The target was the HTH-type transcriptional repressor AseR, from Planctomycetota.

Target sequence: MQQFTQITKALSDPTRLRALMTLTDGELCLCQIIDILHLAPSTVSKHMNLLHDAGFLQKRKQGKWQYYKLNPSPTSPAKQLLKLTISSLESEPQILTDRKTRKAVIKQELEVTCECYNR

Starting minibinder sequence: GKREKVIKELEKLIKKGLKAAEIYKKDPKKREKAAKELEKIVKKIEKLLEKHKDDPDFKVLLEMFQNLSKAGLPFLQIIAIRALAIIMEEL

The predicted pose of the binder on its target:
């Protein structure tokens, strides 16, 4: 019961839901997520941490890059809520727009995308 | 008893909400009407849980539900109703 409250709180922010949905097609570096969303780096980082703490994401660091992906094996109730969230949002206009932006962003080299965040 | 009666009424509201959610998603012509129905059902669920929040389980359900439904966005209301349906299977 308390786990549901904590997890639903993580899903309560529409911008944080956009951040979650950037990962449905695969793992991204933090700076790629920032470019997709067009938000301040600190805001995106906070959203990713809240989603990670709720059990929705895995994170890894490789060299200077912080990566996020959807948790491949979330425990209940995060597993059920993640599936419901994705299915409920996949047709929303903002999410479809973000997927188009994602395609453009991932074609770009990480050094170019992440330059301003690594200085 | 009272708890069982509240659970039954809640299940009835959830079924109506899931039906409205399906219409909202699948039928563009009825989308506005389905959104109004979702809002109506959300308010009834909140009122029912609020009335019975002396029960710790219903108090937690209300908090969970409102975390998702308070923004007034149909897609969050749909998620809230679907999440409530999952939790109700454990009651």
């Amino acid at each position: 019961m308390q786990q549901f409250t904590q997890i639903t709180k993580a899903l309560s922010d529409p911008t944080r839901l956009r951040a979650l949905m950037t990962l449905t097609d695969g793992e991204l570096c933090l700076c790629q997520i920032i470019d997709i969303l067009h938000l301040a780096p600190s805001t995106v980082s906070k959203h990713m941490n809240l989603l990670h703490d709720a059990g929705f994401l895995q994170k890894r660091k490789q060299g200077k890059w912080q990566y996020y992906k959807l948790n491949p094996s979330p425990t209940s109730p995060a597993k059920q809520l993640l599936k419901l969230t994705i299915s409920s949002l996949e047709s929303e206009p903002q999410i479809l727009t973000d997927r188009k932006t994602r395609k453009a962003v991932i074609k770009q080299e990480l050094e170019v995308t992440c330059e301003c965040y690594n200085r | 008893g009272k708890r069982e009666k509240v659970i039954k009424e809640l299940e009835k509201l959830i079924k109506k909400g899931l039906k409205a959610a399906e219409i909202y998603k699948k039928d563009p012509k009825k989308r506005e009407k389905a959104a109004k129905e979702l809002e109506k059902i959300v308010k009834k669920i909140e009122k029912l849980l609020e009335k019975h929040k002396d029960d710790p389980d219903f108090k937690v359900l209300l908090e969970m539900f409102q975390n998702l439904s308070k923004a007034g966005l149909p897609f969050l209301q749909i998620i809230a109703i679907r999440a409530l349906a999952i939790i109700m299977e454990e009651l």

All structures and outcomes described here were computational predictions, and none was measured in a laboratory.

The first mutant changed Asp57 to Pro, Val60 to Ala and Met64 to Gln in the binder's third helix. Asp57 and Val60 had rested against target Met1, and Met64 against target Phe4, Thr5 and Thr8. It was predicted to bind far worse than the starting design, which remained the incumbent. No reliable pose emerged. Proline may have disturbed the helix while the other changes removed nonpolar contact.

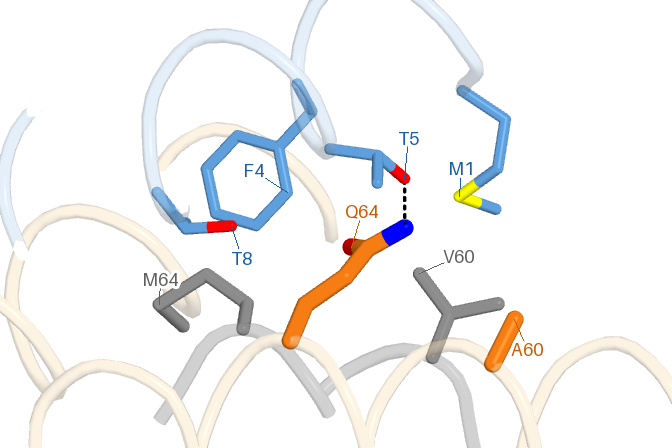
Met64 to Gln and Val60 to Ala near target Met1, Phe4, Thr5 and Thr8, with old side chains gray, new ones orange and target residues blue. The close-ups each come from a single predicted structure, whose polar contacts are dashed; the description keeps to bonds found in a majority of the models.

In the fourth helix, Ile78 to Asn was paired with Ile79 to Gln. Ile78 had only grazed target Ser88, whereas Ile79 lay against target Thr85 and Ser88. The pair was predicted to bind worse and could not be placed with confidence. Polar amides were probably poor substitutes for these hydrophobic side chains.

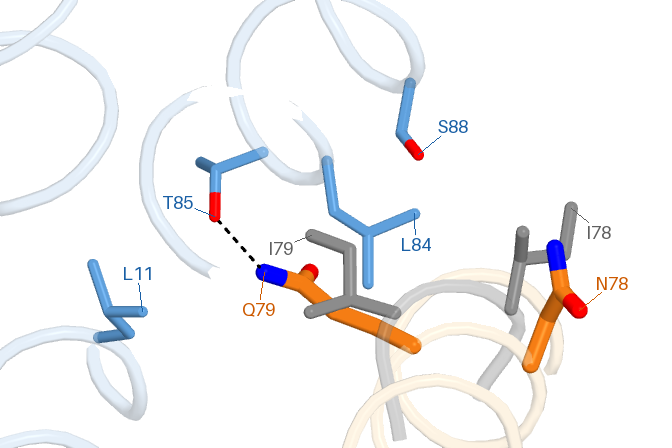
Ile78 to Asn and Ile79 to Gln near target Leu84, Thr85 and Ser88.

Further along that helix, Ile87 to Met replaced a residue that touched target Phe4. This mutant was predicted to bind better and became the incumbent. Met87 kept that contact and also reached target Met1, plausibly because its side chain is longer and more flexible. Elsewhere, binder Arg31 gained a salt bridge with target Glu92, while binder Phe75 and Ile86 met target Leu17 and Phe4, respectively.

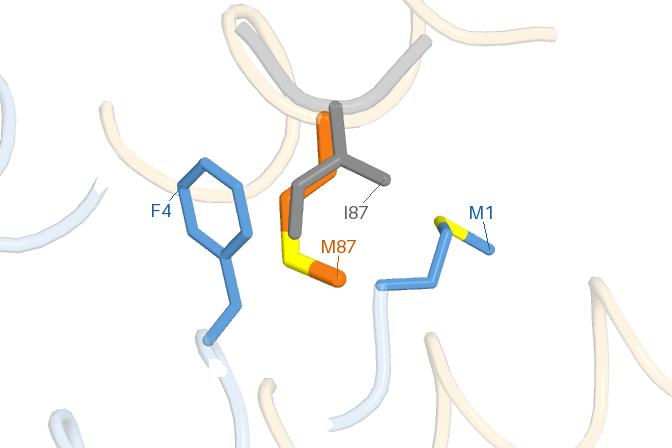
Ile87 to Met beside target Met1 and Phe4.

The next mutant combined Lys25 to Glu, Ile78 to Phe and Ile79 to Ala. Lys25, in the first helix, had hydrogen-bonded to the backbone of target Ser87. Ile78 had skimmed target Ser88, and Ile79 had covered target Leu84, Thr85 and Ser88. Predicted binding was far worse, with no dependable pose. Alanine may have left a gap against the target helix, although the other changes could also have contributed.

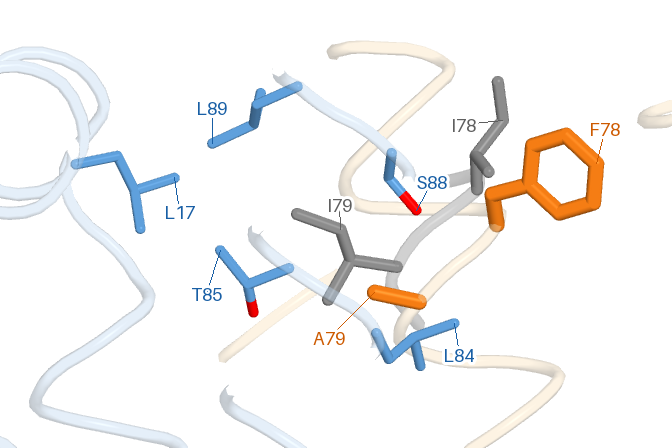
Ile78 to Phe and Ile79 to Ala near target Leu84, Thr85, Ser88 and Leu89.

Lys25 to Ile then replaced the same hydrogen-bonding lysine, together with Ala71 to His at a loop position that had no consistent target contact. The mutant was predicted to bind far better, and both changes were carried forward. Ile25 only brushed target Ser87, Ser88 and Ser91, but His71 hydrogen-bonded to the backbone of target Ser12 and leaned on target Pro14. Binder Tyr24 also gained a hydrogen bond to target Glu92, while the third helix lost some contacts with target Thr5 and Thr8. A new anchor in the loop was a plausible explanation, though neither change was tested alone.

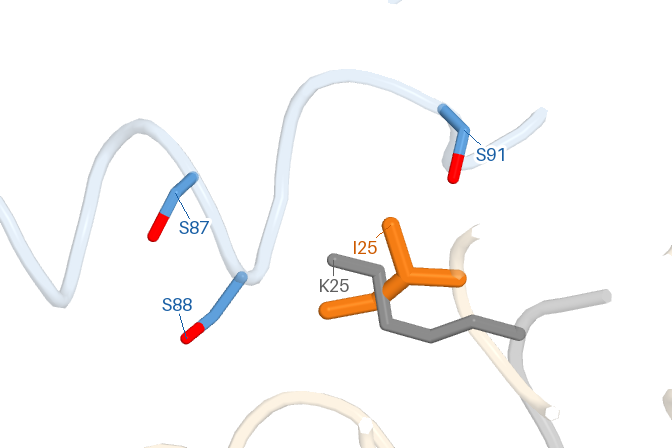
Lys25 to Ile beside target Ser87, Ser88 and Ser91.

Tyr24 to Phe, Val60 to Phe and Met64 to Leu followed. Tyr24 had bonded to target Glu92, Val60 had touched target Met1 and Thr5, and Met64 had lain across target Phe4, Thr5 and Thr8. This combination was predicted to bind far worse. Without a trustworthy pose, the loss of the tyrosine hydroxyl and crowding along the third helix both remained possible causes.

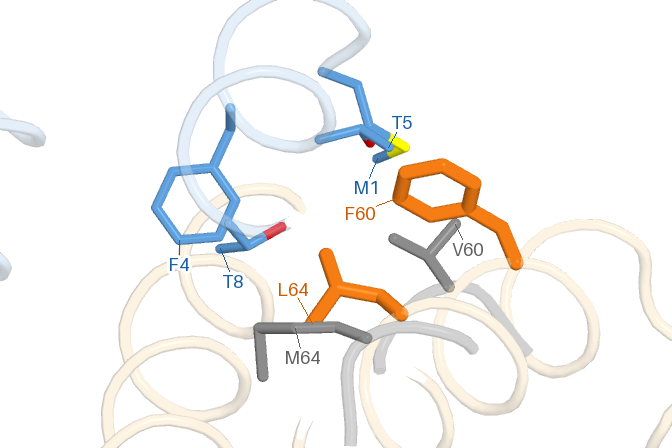
Val60 to Phe and Met64 to Leu near target Met1, Phe4, Thr5 and Thr8.

Another mutant made Arg31 to Glu, at the second helix's salt bridge with target Glu92, and Leu68 to Val, at a contact with target Leu11 and Ser12. It was predicted to bind far worse, and its position on the target was uncertain. The reversed charge would be expected to repel target Glu92, and valine may have been too short to replace leucine.

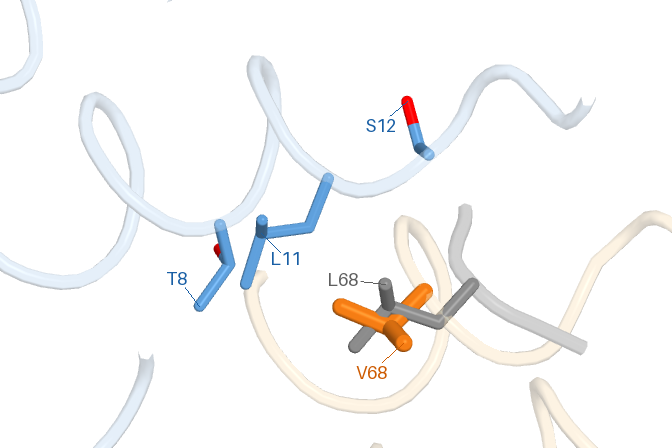
Leu68 to Val beside target Thr8, Leu11 and Ser12.

Met64 to Tyr was tried with the reversion Met87 to Ile. Both methionines had touched target Phe4, the former also reaching target Thr5 and Thr8 and the latter target Met1. The prediction was for far worse binding, without a reliable pose. The reversion undid an earlier gain, and a rigid ring may have fitted poorly at binder position 64.

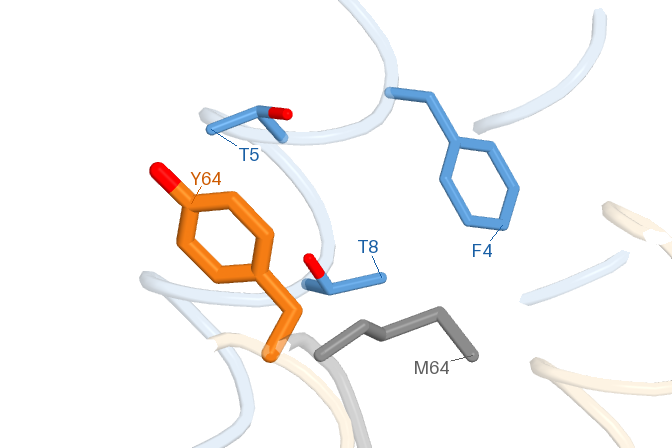
Met64 to Tyr beside target Phe4, Thr5 and Thr8.

His71 to Tyr and Ile86 to Leu altered, respectively, the loop contact with target Ser12 and Pro14 and a fourth-helix contact with target Phe4 and Gln80. The mutant was predicted to bind about as well as the incumbent, which was retained. Tyr71 preserved the backbone hydrogen bond and the proline contact, while Leu86 kept both partners and added target Leu84. Each replacement appeared able to do its predecessor's job.

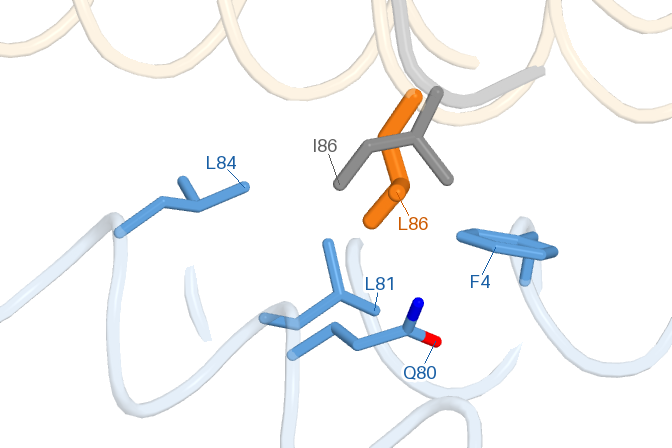
Ile86 to Leu among target Phe4, Gln80, Leu81 and Leu84.

Phe75 to Tyr added a hydroxyl to a fourth-helix ring that sat among target Pro14, Leu17, Leu89 and Glu92. Predicted binding was essentially unchanged, and the change was not kept. Tyr75 held all these contacts except target Pro14, suggesting that the shared ring mattered and the hydroxyl offered little.

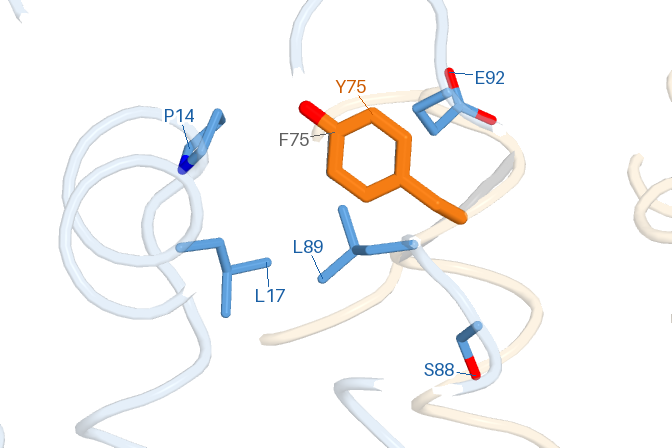
Phe75 to Tyr among target Pro14, Leu17, Leu89 and Glu92.

Met87 to Phe put an aromatic ring where methionine had spanned target Met1 and Phe4. With this single change, the design was predicted to bind far worse. Phe87 touched target Phe4 and Thr8 but no longer Met1, and binder Ala83 lost contact with target Phe4. Since isoleucine had also missed target Met1, the site seemed to suit a long, flexible chain more than a branched or bulky one.

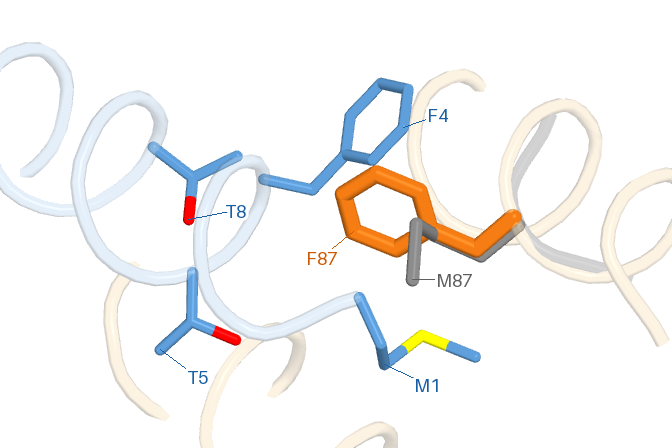
Met87 to Phe near target Met1, Phe4, Thr5 and Thr8.

Two side chains were shortened by Phe75 to Val and Ile86 to Val. The first had contacted target Pro14, Leu17, Leu89 and Glu92, and the second target Phe4 and Gln80. The mutant was predicted to bind worse. Val75 fell short of target Pro14 and Leu17, and Val86 of target Gln80, so looser packing was the likely cause.

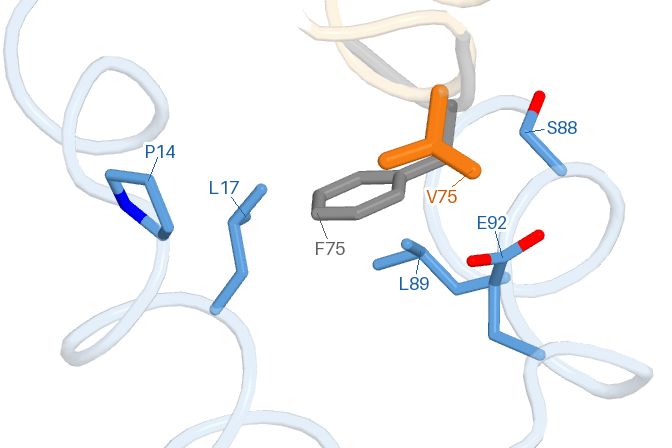
Phe75 to Val among target Pro14, Leu17, Leu89 and Glu92.

Arg82 to Gln replaced a fourth-helix residue that lay along target Leu84 and hydrogen-bonded to target Ser87 and Ser88. Worse binding was predicted. Gln82 touched target Leu81 and Leu84 but bonded to neither serine, probably because it lacked the reach and the multiple donors of arginine.

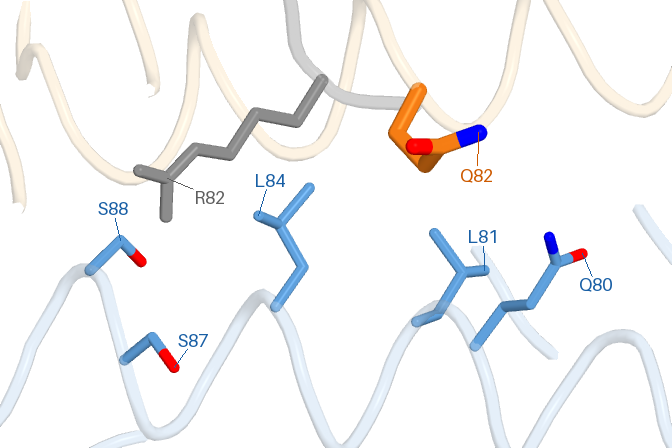
Arg82 to Gln near target Leu81, Leu84, Ser87 and Ser88.

Arg31 to Tyr, Phe75 to Ile and Leu91 to Lys were made together. Arg31 had paired with target Glu92, Phe75 had bridged target Pro14, Leu17, Leu89 and Glu92, and the terminal Leu91 had touched target Met1. The result was predicted to bind far worse and gave no convincing pose. It lacked the salt bridge's positive charge, the ring at position 75 and a nonpolar terminal side chain, any of which might have mattered.

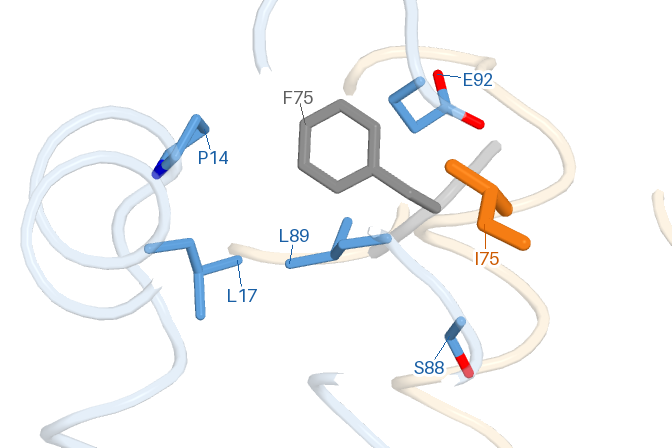
Phe75 to Ile among target Pro14, Leu17, Leu89 and Glu92.

Met64 to Gln was next combined with Ile79 to Thr. The methionine had faced target Phe4, Thr5 and Thr8, and the isoleucine target Leu84, Thr85 and Ser88. This mutant was predicted to bind far worse. Its contacts could not be assigned reliably, but burying polar groups in place of nonpolar ones may have been costly.

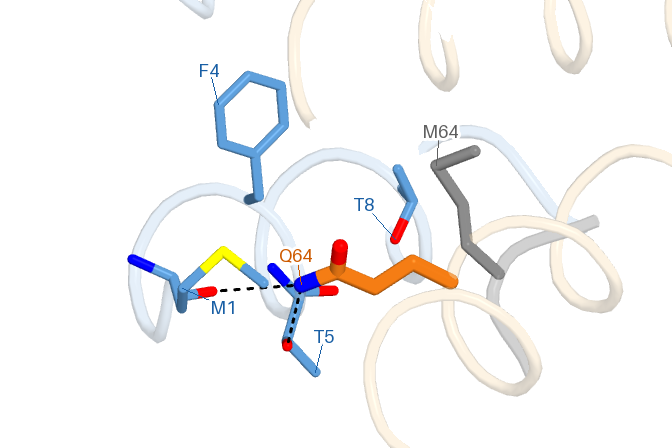
Met64 to Gln near target Met1, Phe4, Thr5 and Thr8.

Asn67 to Leu changed a third-helix residue that, in the incumbent, made only glancing contact with target Ser12. The leucine mutant was predicted to bind worse. Leu67 settled against target Lys9 and Ser12, and binder Val60 lost target Thr5. The contacts did not clearly explain the result, though a hydrophobic group may have been ill suited to these polar neighbors.

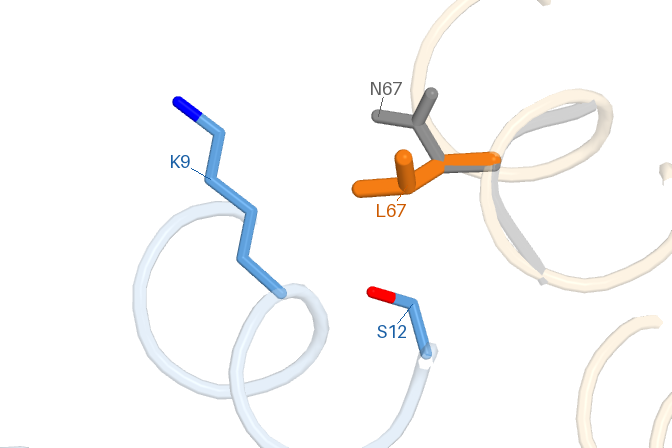
Asn67 to Leu beside target Lys9 and Ser12.

Phe75 to His and Leu76 to Gln changed adjacent residues that both touched target Pro14 and Leu17, with the phenylalanine extending to target Leu89 and Glu92. Binding was predicted to be far worse. His75 lost target Pro14 and Leu17, while Gln76 kept them and hydrogen-bonded to the backbone of target Ser12. The salt bridge from binder Arg31 also disappeared. The added hydrogen bond apparently could not offset these losses and the greater polarity of the patch.

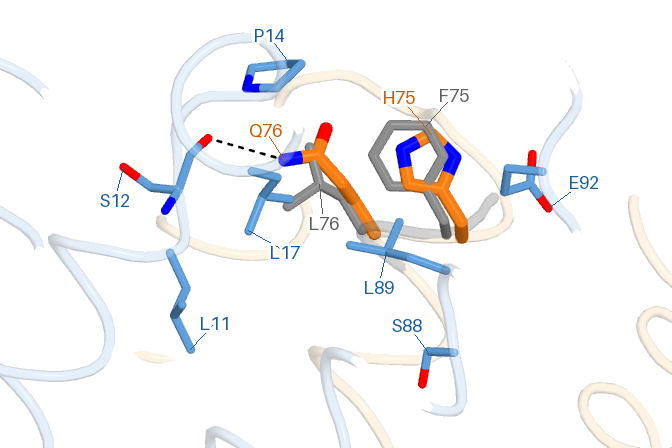
Phe75 to His and Leu76 to Gln near target Ser12, Pro14, Leu17, Leu89 and Glu92.

A further mutant combined Val60 to Ile, Asn67 to Asp and Ile86 to Leu. Val60 had touched target Met1 and Thr5, Asn67 had grazed target Ser12, and Ile86 had met target Phe4 and Gln80. It was predicted to bind better and replaced the incumbent. Ile60 retained only target Met1, Asp67 hydrogen-bonded to target Ser12, and Leu86 added target Leu81, while binder Met64 and Ala83 lost target Phe4. A carboxylate is a good acceptor for serine and may have helped, but its effect could not be separated from the altered packing.

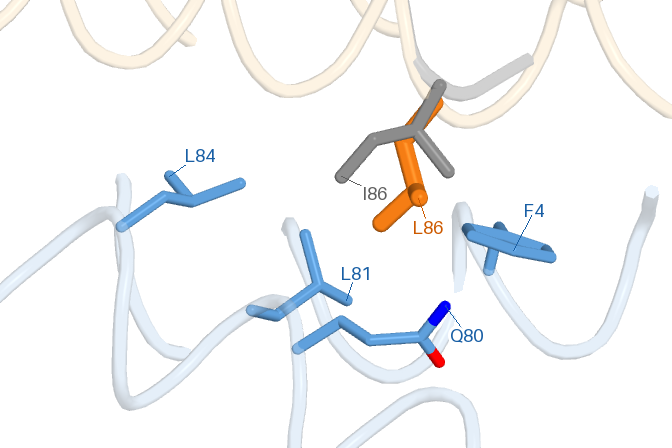
Ile86 to Leu among target Phe4, Gln80, Leu81 and Leu84.

That mutant was the best design overall. It differed from the start at Ile25, Ile60, Asp67, His71, Leu86 and Met87, and was predicted to bind far better than the starting design, with a confidently modelled interface.

Final minibinder sequence: GKREKVIKELEKLIKKGLKAAEIYIKDPKKREKAAKELEKIVKKIEKLLEKHKDDPDFKILLEMFQDLSKHGLPFLQIIAIRALALMMEEL

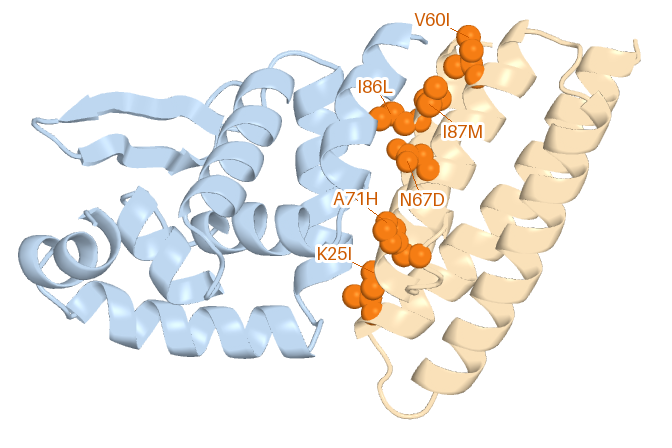
The final complex, with the target pale blue, the binder pale orange and side chains that differ from the start as orange spheres.

Taken together, the predictions favored a largely nonpolar interface on the binder's third and fourth helices, supported by well-placed hydrogen bonds. Single changes gave the clearest guidance: flexible methionine at binder position 87 for target Met1 and Phe4, arginine at 82 for target Ser87 and Ser88, and either phenylalanine or tyrosine at 75 for target Leu17 and Leu89. Combined changes suggested, less firmly, a hydrogen-bonding ring at 71 for target Ser12 and Pro14, aspartate at 67 for target Ser12, and binder Tyr24 and Arg31 for target Glu92. They were also consistent with keeping methionine at 64, leucine at 68 and 76, isoleucine at 79, and aliphatic residues at 25, 60 and 86.

The predictions disfavored phenylalanine at binder position 87, glutamine at 82 and leucine at 67. In combination with other changes, they also went against replacing Met64, placing smaller or polar residues at 79, exchanging the six-membered ring at 75 for valine, isoleucine or histidine, and removing the positive charge opposite target Glu92.